Target: DUF460 domain-containing protein, from Archaea.

Target sequence: MLKVGVLAKDFRVYNRLMNLLKIMNQSFSSLSPDDNYSSFDIVFTDMDLRGRNIIRTDGREEFRIRQLVRSREGGTIVVGIDPGPAPGVATLADNIVIDRRSIYNMPEIREYVTRVSRECVYRKFIVKIGDGDRRYRNQIIKNLYGFRLQIVNEKGSSRTAKRGDDSRSAVSIALSNDIL

Starting binder: MKGEVVAIIFLFHDPIRNTDVYLMIIKLSEDEYLLVLYSVHVKTGEIKILFTQRVTKEDLEEIMSQ

The two are predicted to dock like this:
């Protein structure tokens, strides 16, 4: 079990970290400055402290925090997008899902991808887009000008797909190597 | 001298430390509040102050709206 600590001196920072870790279903300890934090795998803090396991943050870089908790390799980030009127998106860090959600409008898709690319640490960043809805796919391609895009063949994955679960389809798209 | 406790809010159970974490809000004056983040050990009842923070009424209203 990953041992996560939060060492904050400002309640706004504490609250942002607590809420994010709870959404991620990640157990954590609330620490004070006099605690021994060497036993923790990672400690998020708003204080000016140094240490191998210490990450200074104000809690606003959501995707970096998600990445640090789930995968600390800093290799490849993939954003998978399942096109449609209510597109699903998913972010994978080194094949580990760090986030998935539905996004209801095109500007929010670009904002999402931009935030992930800005906040995460990586050597490679790829956006994979499903081919199941060509009209929306093409709109997404246009909207994501400037990112490395790959179009994914969904033929094999659609055999058992459940209706209305677009964020899970986005995970499958992100994991797929069936590039068109 | 000492303020009036206006709220105690349960925030989170810490399973690593086996503590419950609370926010206590103390009114010091019309526009000054003290936030006290503290933990209570589930078995022993031991109380530990994690940090305190003085805030204005405006700050508190913003915090509580999030």
């Amino acid at each position: 079990m990953l041992k996560v600590g939060v060492l904050a001196k400002d309640f706004r920072v504490y609250n942002r970290l607590m809420n994010l870790l709870k959404i991620m279903n990640q157990s954590f300890s609330s620490l004070s400055p006099d605690d021994n934090y060497s036993s923790f795998d990672i400690v998020f803090t708003d204080m000016d402290l140094r240490g191998r396991n210490i990450i200074r943050t104000d809690g606003r870089e959501e995707f970096r925090i998600r990445q640090l908790v789930r995968s600390r390799e800093g290799g490849t980030i993939v954003v998978g997008i399942d096109p449609g009127p209510a597109p699903g998106v998913a972010t994978l860090a080194d094949n580990i899902v760090i986030d998935r959600r539905s996004i209801y409008n095109m500007p929010e898709i670009r904002e999402y991808v931009t935030r992930v690319s800005r906040e995460c640490v990586y050597r490679k960043f790829i956006v994979k887009i499903g081919d199941g809805d060509r009209r929306y796919r093409n709109q997404i391609i246009k909207n994501l000008y400037g990112f490395r895009l790959q179009i994914v063949n969904e033929k094999g994955s659609s055999r058992t797909a459940k209706r209305g679960d677009d964020s899970r389809s986005a995970v499958s798209i992100a994991l797929s190597n069936d590039i068109l | 001298m000492k303020g009036e406790v206006v709220a105690i809010i349960f925030l989170f159970h810490d399973p690593i430390r086996n503590t419950d974490v609370y926010l206590m809000i103390i009114k010091l004056s019309e526009d000054e509040y003290l936030l006290v983040l503290y933990s209570v050990h589930v078995k022993t009842g031991e109380i530990k102050i994690l940090f305190t923070q003085r805030v204005t009424k405006e700050d508190l209203e913003e915090i509580m709206s999030q």

Nothing here was tested in a lab; all structures and effects on binding are computed predictions.

## Candidate 1

Q: Binder loop residue R17 forms a salt bridge with target D35, and L50, on strand 4, packs against target S30. After R17→N + L50→M, is predicted binding up, down or flat?

A: Flat, so the starting design remains the baseline. N17 trades the salt bridge for a hydrogen bond to target S29, and M50 reaches target L31 as well as S30. Hydrogen bonds to target K22, S30 and S32 disappear elsewhere, so gains and losses may cancel.

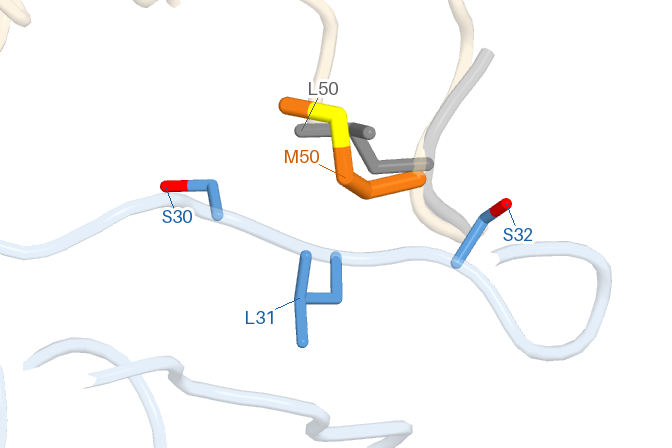
L50→M beside target S30, L31 and S32, with the old side chain gray, the new one orange and target residues blue. Only one of the repeated predictions is pictured each time, with dashes for its possible hydrogen bonds; the discussion ignores those that don't recur across predictions.

## Candidate 2

Q: Binder R17 pairs with target D35, while Q53, on strand 4, packs against target D10 and hydrogen-bonds to it and to the backbone of target F11. Does R17→D + Q53→R improve predicted binding?

A: No, it falls sharply, and the binder cannot be placed with confidence. Aspartate could repel target D35, and arginine may fit poorly where glutamine bonded, but neither idea can be checked without a reliable structure.

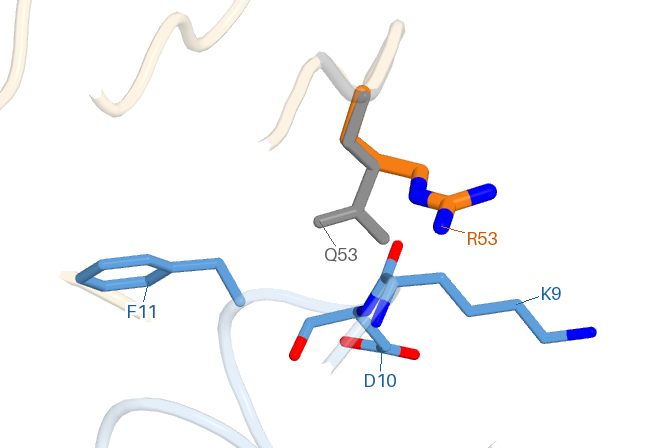
Q53→R near target K9, D10 and F11, with the variant laid onto the earlier pose.

## Candidate 3

Q: Binder L50 rests on target S30, and Q53 bonds to target D10 and F11. What is L50→Q + Q53→D likely to do to binding?

A: Likely diminish it. Q50 keeps the S30 contact and adds a backbone hydrogen bond to target S32. D53 still bonds to the F11 backbone but puts a negative charge beside target D10. Repulsion is a plausible cause, though other contacts also go and the two mutations are not separated.

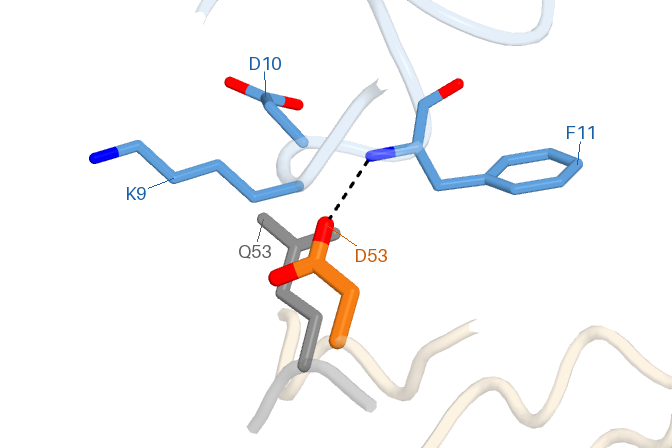
Q53→D beside target K9, D10 and F11.

## Candidate 4

Q: Binder D59, on the helix, packs against target R12 and forms a salt bridge with it. Is D59→E a predicted upgrade or downgrade?

A: Neither; it is a sideways move. The longer glutamate loses the packing but keeps the salt bridge, suggesting that either acid serves here.

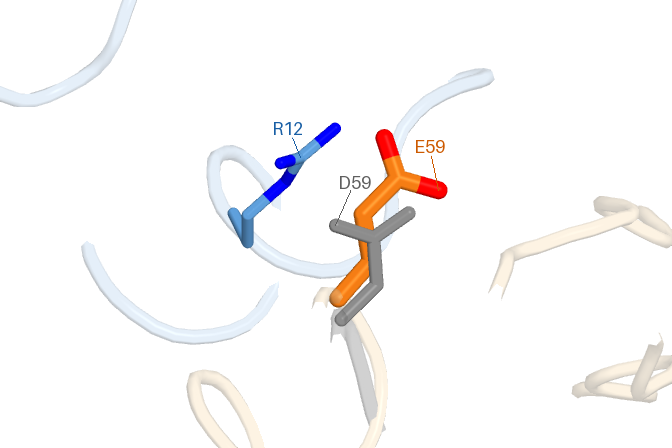
D59→E beside target R12.

## Candidate 5

Q: Binder L50 touches target S30, and D59 pairs with target R12. Does L50→I + D59→E reduce the binder's predicted hold?

A: No, the modelled hold becomes firmer, and this is the new baseline. E59 keeps the salt bridge, while I50 packs on S30 and makes a backbone hydrogen bond to target S32. Binder R17 gains contact with target S29, although binder K48 loses its links to target S32 and D34.

Since D59→E alone changed little, isoleucine probably makes the difference. Its branching near the backbone suits a strand and may steady this one.

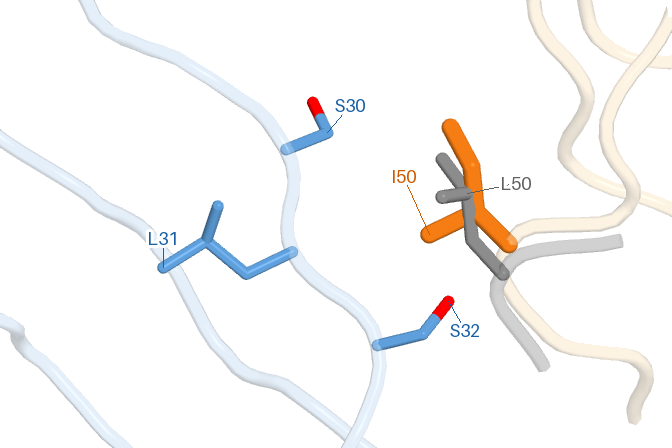
L50→I beside target S30, L31 and S32.

## Candidate 6

Q: Binder I63, on the helix, packs against target F11 and R12. Is I63→S bad news for binding?

A: Yes, predicted binding suffers. Serine still touches F11 but no longer reaches R12, and a hydrogen bond from binder Q66 to target N15 is lost. A small polar side chain probably covers this patch less well than isoleucine.

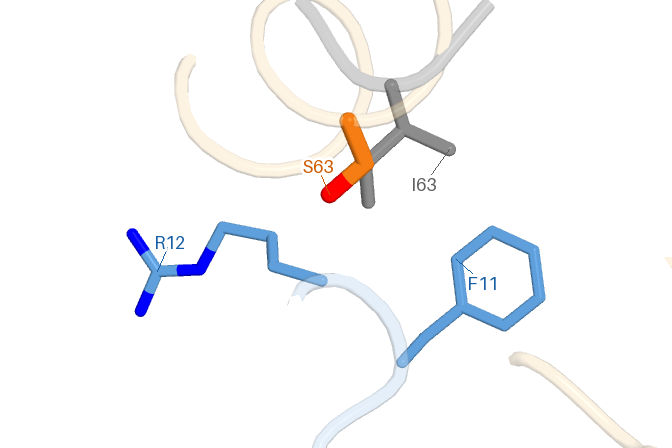
I63→S beside target F11 and R12.

## Candidate 7

Q: Binder K48, on strand 4, forms a salt bridge with target D35, as E59 does with target R12. Is predicted binding up, down or flat after K48→Q + E59→Y?

A: Flat, and the baseline stays. Both salt bridges go, and Q48 only grazes target S32 and D35. Y59 packs on R12 and hydrogen-bonds to target D10 and the backbones of F11 and R12, which may make up for the lost charges.

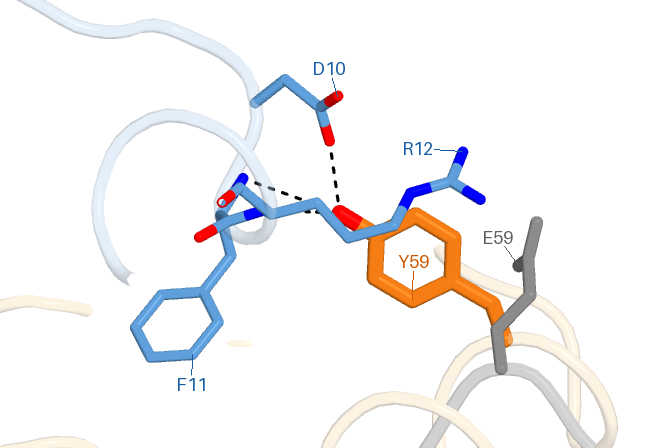
E59→Y beside target D10, F11 and R12.

## Candidate 8

Q: Binder L37, on strand 3, packs against target Y14, and Q53 bonds to target D10 and F11. Does L37→W + Q53→E make the binder bind better?

A: No, it is predicted to bind far worse, and it adopts a different pose. W37 now lies against target N138 and I141, while E53 forms salt bridges with target R134 and R137. Tryptophan may be too bulky for the original site, and glutamate may be repelled by D10; either could displace the binder.

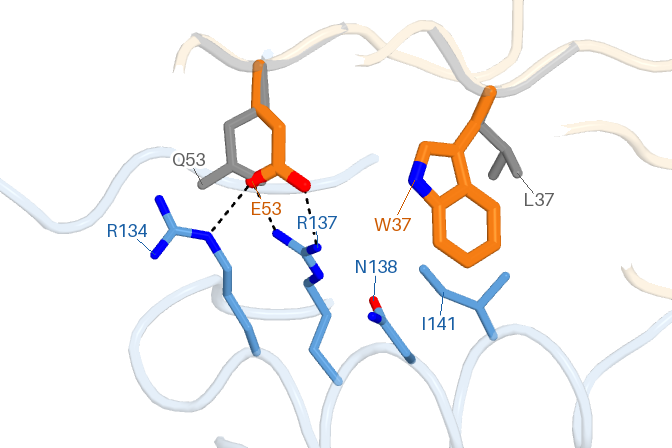
Q53→E + L37→W near target R134, R137, N138 and I141, with the old binder laid onto the new pose.

## Candidate 9

Q: Binder F12, on strand 1, packs against target M18, K22 and F28. What is F12→Y likely to do to binding?

A: Likely enhance it, and this becomes the baseline. The ring stays against K22 and F28, loses its M18 contact and gains a hydrogen bond to the F28 backbone. Tyrosine's hydroxyl probably adds a polar anchor while most of the aromatic packing survives.

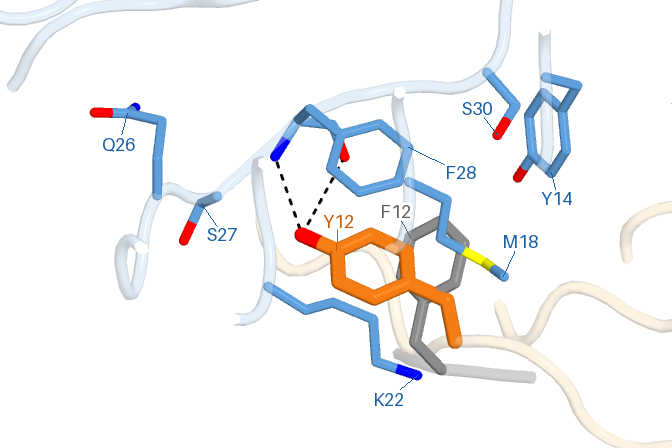
F12→Y among target Y14, M18, K22, Q26, S27, F28 and S30.

## Candidate 10

Q: Binder loop residue I16 touches target K3 and F28, while F51, on strand 4, spans target A8, K9, D10, F11 and Y14. Is I16→L + F51→R a predicted upgrade or downgrade?

A: A downgrade. L16 keeps K3 but trades F28 for target F40. R51 hydrogen-bonds to the A8 and K9 backbones yet packs only on K9 and F11, and binder Q53 loses its hydrogen bond to D10. Giving up the broad aromatic contact is a plausible cost, though the loop mutation may contribute.

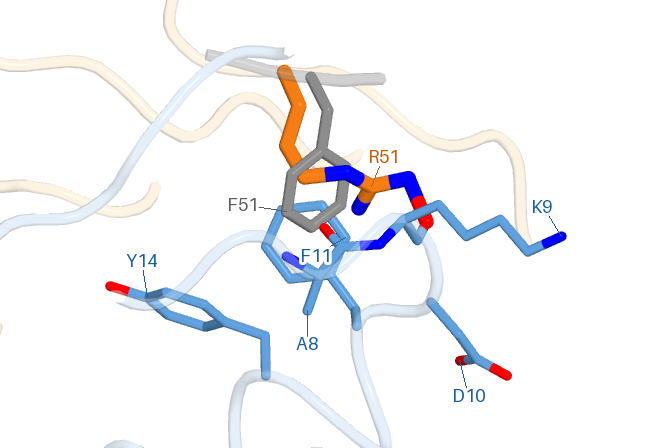
F51→R among target A8, K9, D10, F11 and Y14.

## Candidate 11

Q: Binder V6, on strand 1, and I25, on strand 2, make no lasting contact with the target. Does V6→I + I25→V weaken the predicted hold?

A: No, the modelled hold is about the same. Neither new residue engages the target, and such mild hydrophobic swaps probably leave the fold undisturbed.

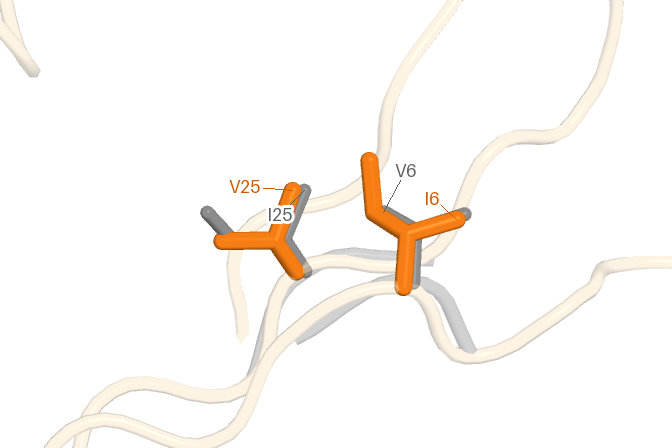
V6→I + I25→V, with no target residue close enough to draw.

## Candidate 12

Q: Binder L37 packs on target Y14, and I50 contacts target S30 and bonds through the backbone to target S32. Is L37→V + I50→F bad news for binding?

A: No, the prediction is neutral. V37 touches target F11 as well as Y14, and F50 packs on target S30 and L31. The S32 bond goes, as do binder I16's contacts with target K3 and F28, perhaps offsetting the new packing.

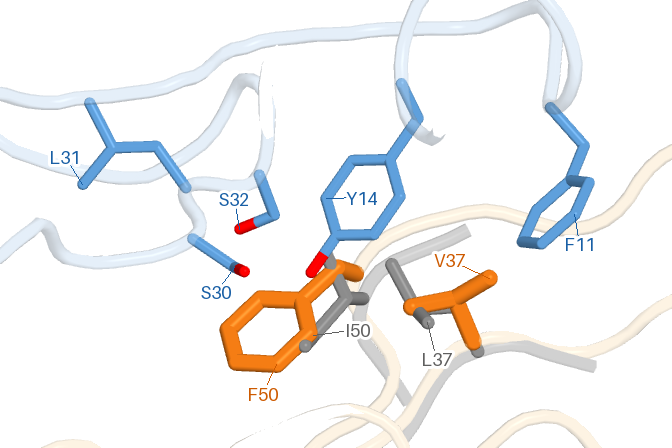
I50→F + L37→V near target F11, Y14, S30, L31 and S32.

## Candidate 13

Q: Binder I50 lies against target S30, with a backbone bond to target S32. With I50→F alone, is predicted binding up, down or flat?

A: Flat. Phenylalanine again gains target L31 and loses the S32 bond, while binder I16 slips off target F28. There seems to be room for a ring here, but no net reward.

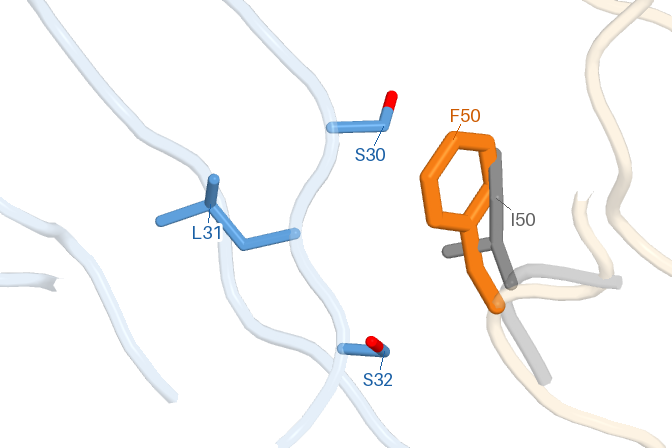
I50→F beside target S30, L31 and S32.

## Candidate 14

Q: Binder L23, on strand 2, packs against target F11, and E62, on the helix, forms a salt bridge with target R12. Does L23→A + E62→L improve predicted binding?

A: No, it stays about the same. A23 still touches F11, binder L37 now does too, and L62 packs along R12. Neighbors may make up for the smaller alanine, and contact with arginine's carbon chain may substitute for the charge pair.

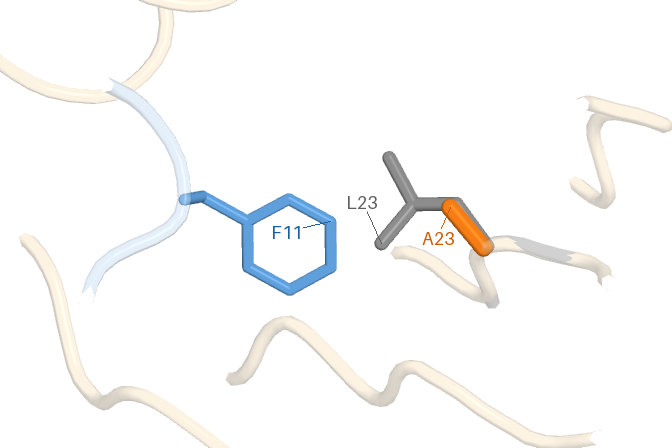
L23→A beside target F11.

## Candidate 15

Q: Binder I16 packs on target K3 and F28, and Q53 bonds to target D10 and F11. What is I16→S + Q53→S likely to do to binding?

A: Likely weaken it. S16 exchanges its packing for a hydrogen bond to target S29, S53 scarcely reaches F11, and binder F51 loses contact with D10. Both serines appear too short to do the old jobs, and their shares of the loss are unknown.

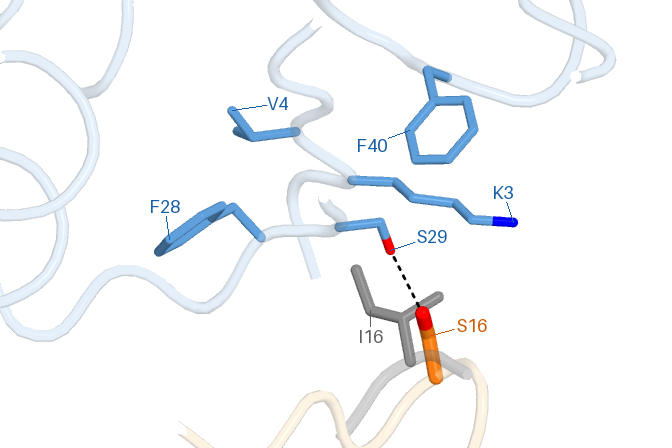
I16→S near target K3, V4, F28, S29 and F40.

## Candidate 16

Q: Binder loop residue P15 packs against target S27. Is P15→K a predicted upgrade or downgrade?

A: Neither. Lysine only brushes S27, which suggests that the proline's contact contributes little. The baseline is unchanged.

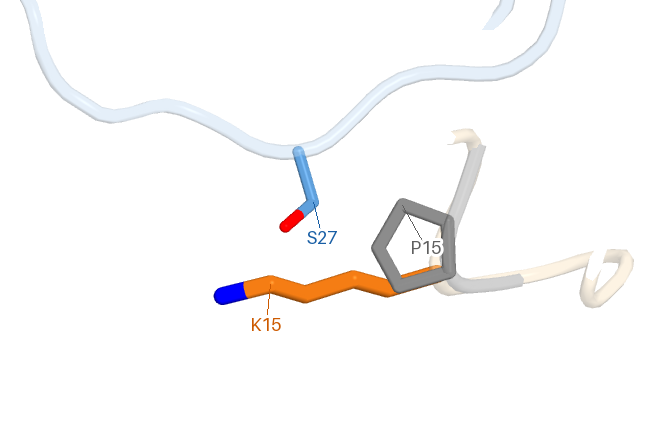
P15→K beside target S27.

## Candidate 17

Q: Binder V21, on strand 2, makes only slight contact with target Y14 and S30. Does V21→T loosen the predicted hold?

A: No, the modelled hold barely changes. Threonine is similar in shape and stays just as peripheral. Binder I16 loses target K3 and binder I50 loses its bond to target S32, apparently at little cost.

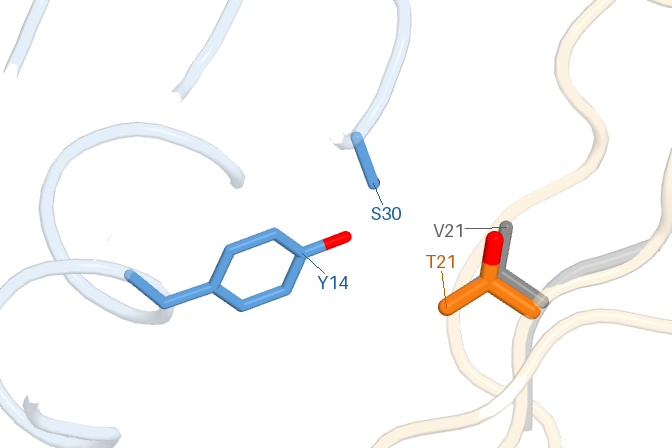
V21→T near target Y14 and S30.

## Candidate 18

Q: Binder P15 rests on target S27, and L37 on target Y14. Is P15→K + L37→V bad news for binding?

A: No, predicted binding rises, making this the new baseline. K15 hardly touches S27, while V37 packs on both target F11 and Y14. Binder Y12 gains target M18, and binder I16 gains S27.

P15→K was neutral alone, as was L37→V alongside I50→F. Together they may let the binder settle more snugly, but the contacts do not establish why.

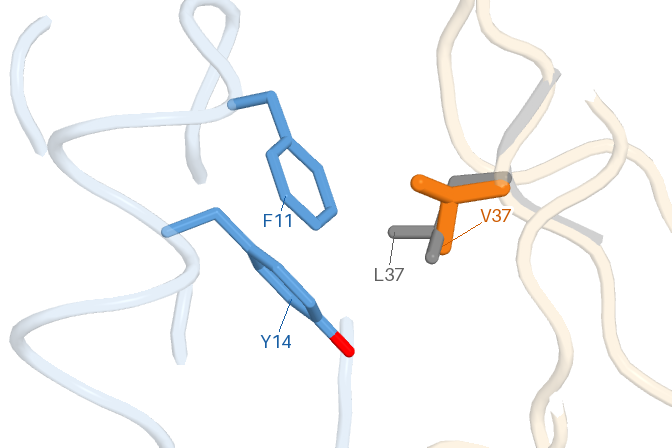
L37→V beside target F11 and Y14.

## What the predictions favor

The best design is candidate 18, which carries F12→Y + P15→K + L37→V + L50→I + D59→E. It is predicted to bind far better than the start, with a confidently modelled interface.

Final binder: MKGEVVAIIFLYHDKIRNTDVYLMIIKLSEDEYLLVVYSVHVKTGEIKIIFTQRVTKEELEEIMSQ

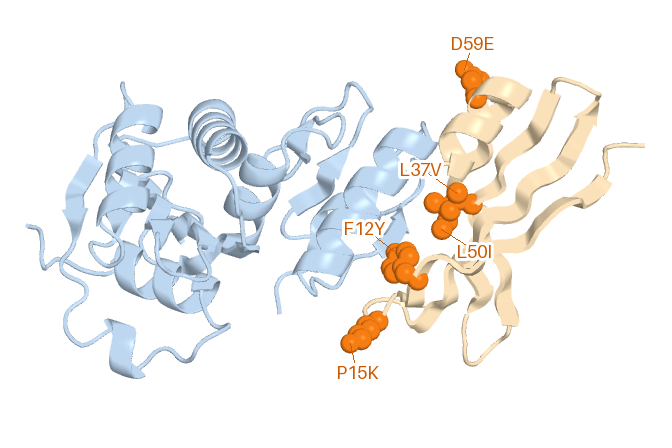
The final complex, with the target pale blue, the binder pale orange and the side chains that differ from the start as orange spheres.

The predictions favor hydrophobic cover around target F11 and Y14, supplied by binder L11, L23, L35, V37, F51 and I63. At binder position 12, they prefer tyrosine, which packs on target M18, K22 and F28 and adds hydrogen bonds to F28 and S30. Isoleucine or phenylalanine suits position 50, against target S30, and isoleucine at 16 supplies packing on target F28.

Among polar positions, neutral Q53 is worth keeping beside target D10 and the F11 backbone: every candidate replacing it fared worse, though each had a second mutation. Binder R17 and K48 pair with target D35, and E62 with target R12, but each salt bridge could be traded for other contacts at little predicted cost.

The predictions argue against serine at binder position 63. Less certainly, because these came in pairs, they discourage acids at 17 or 53, tryptophan at 37, arginine at 51 and serine at 16 or 53.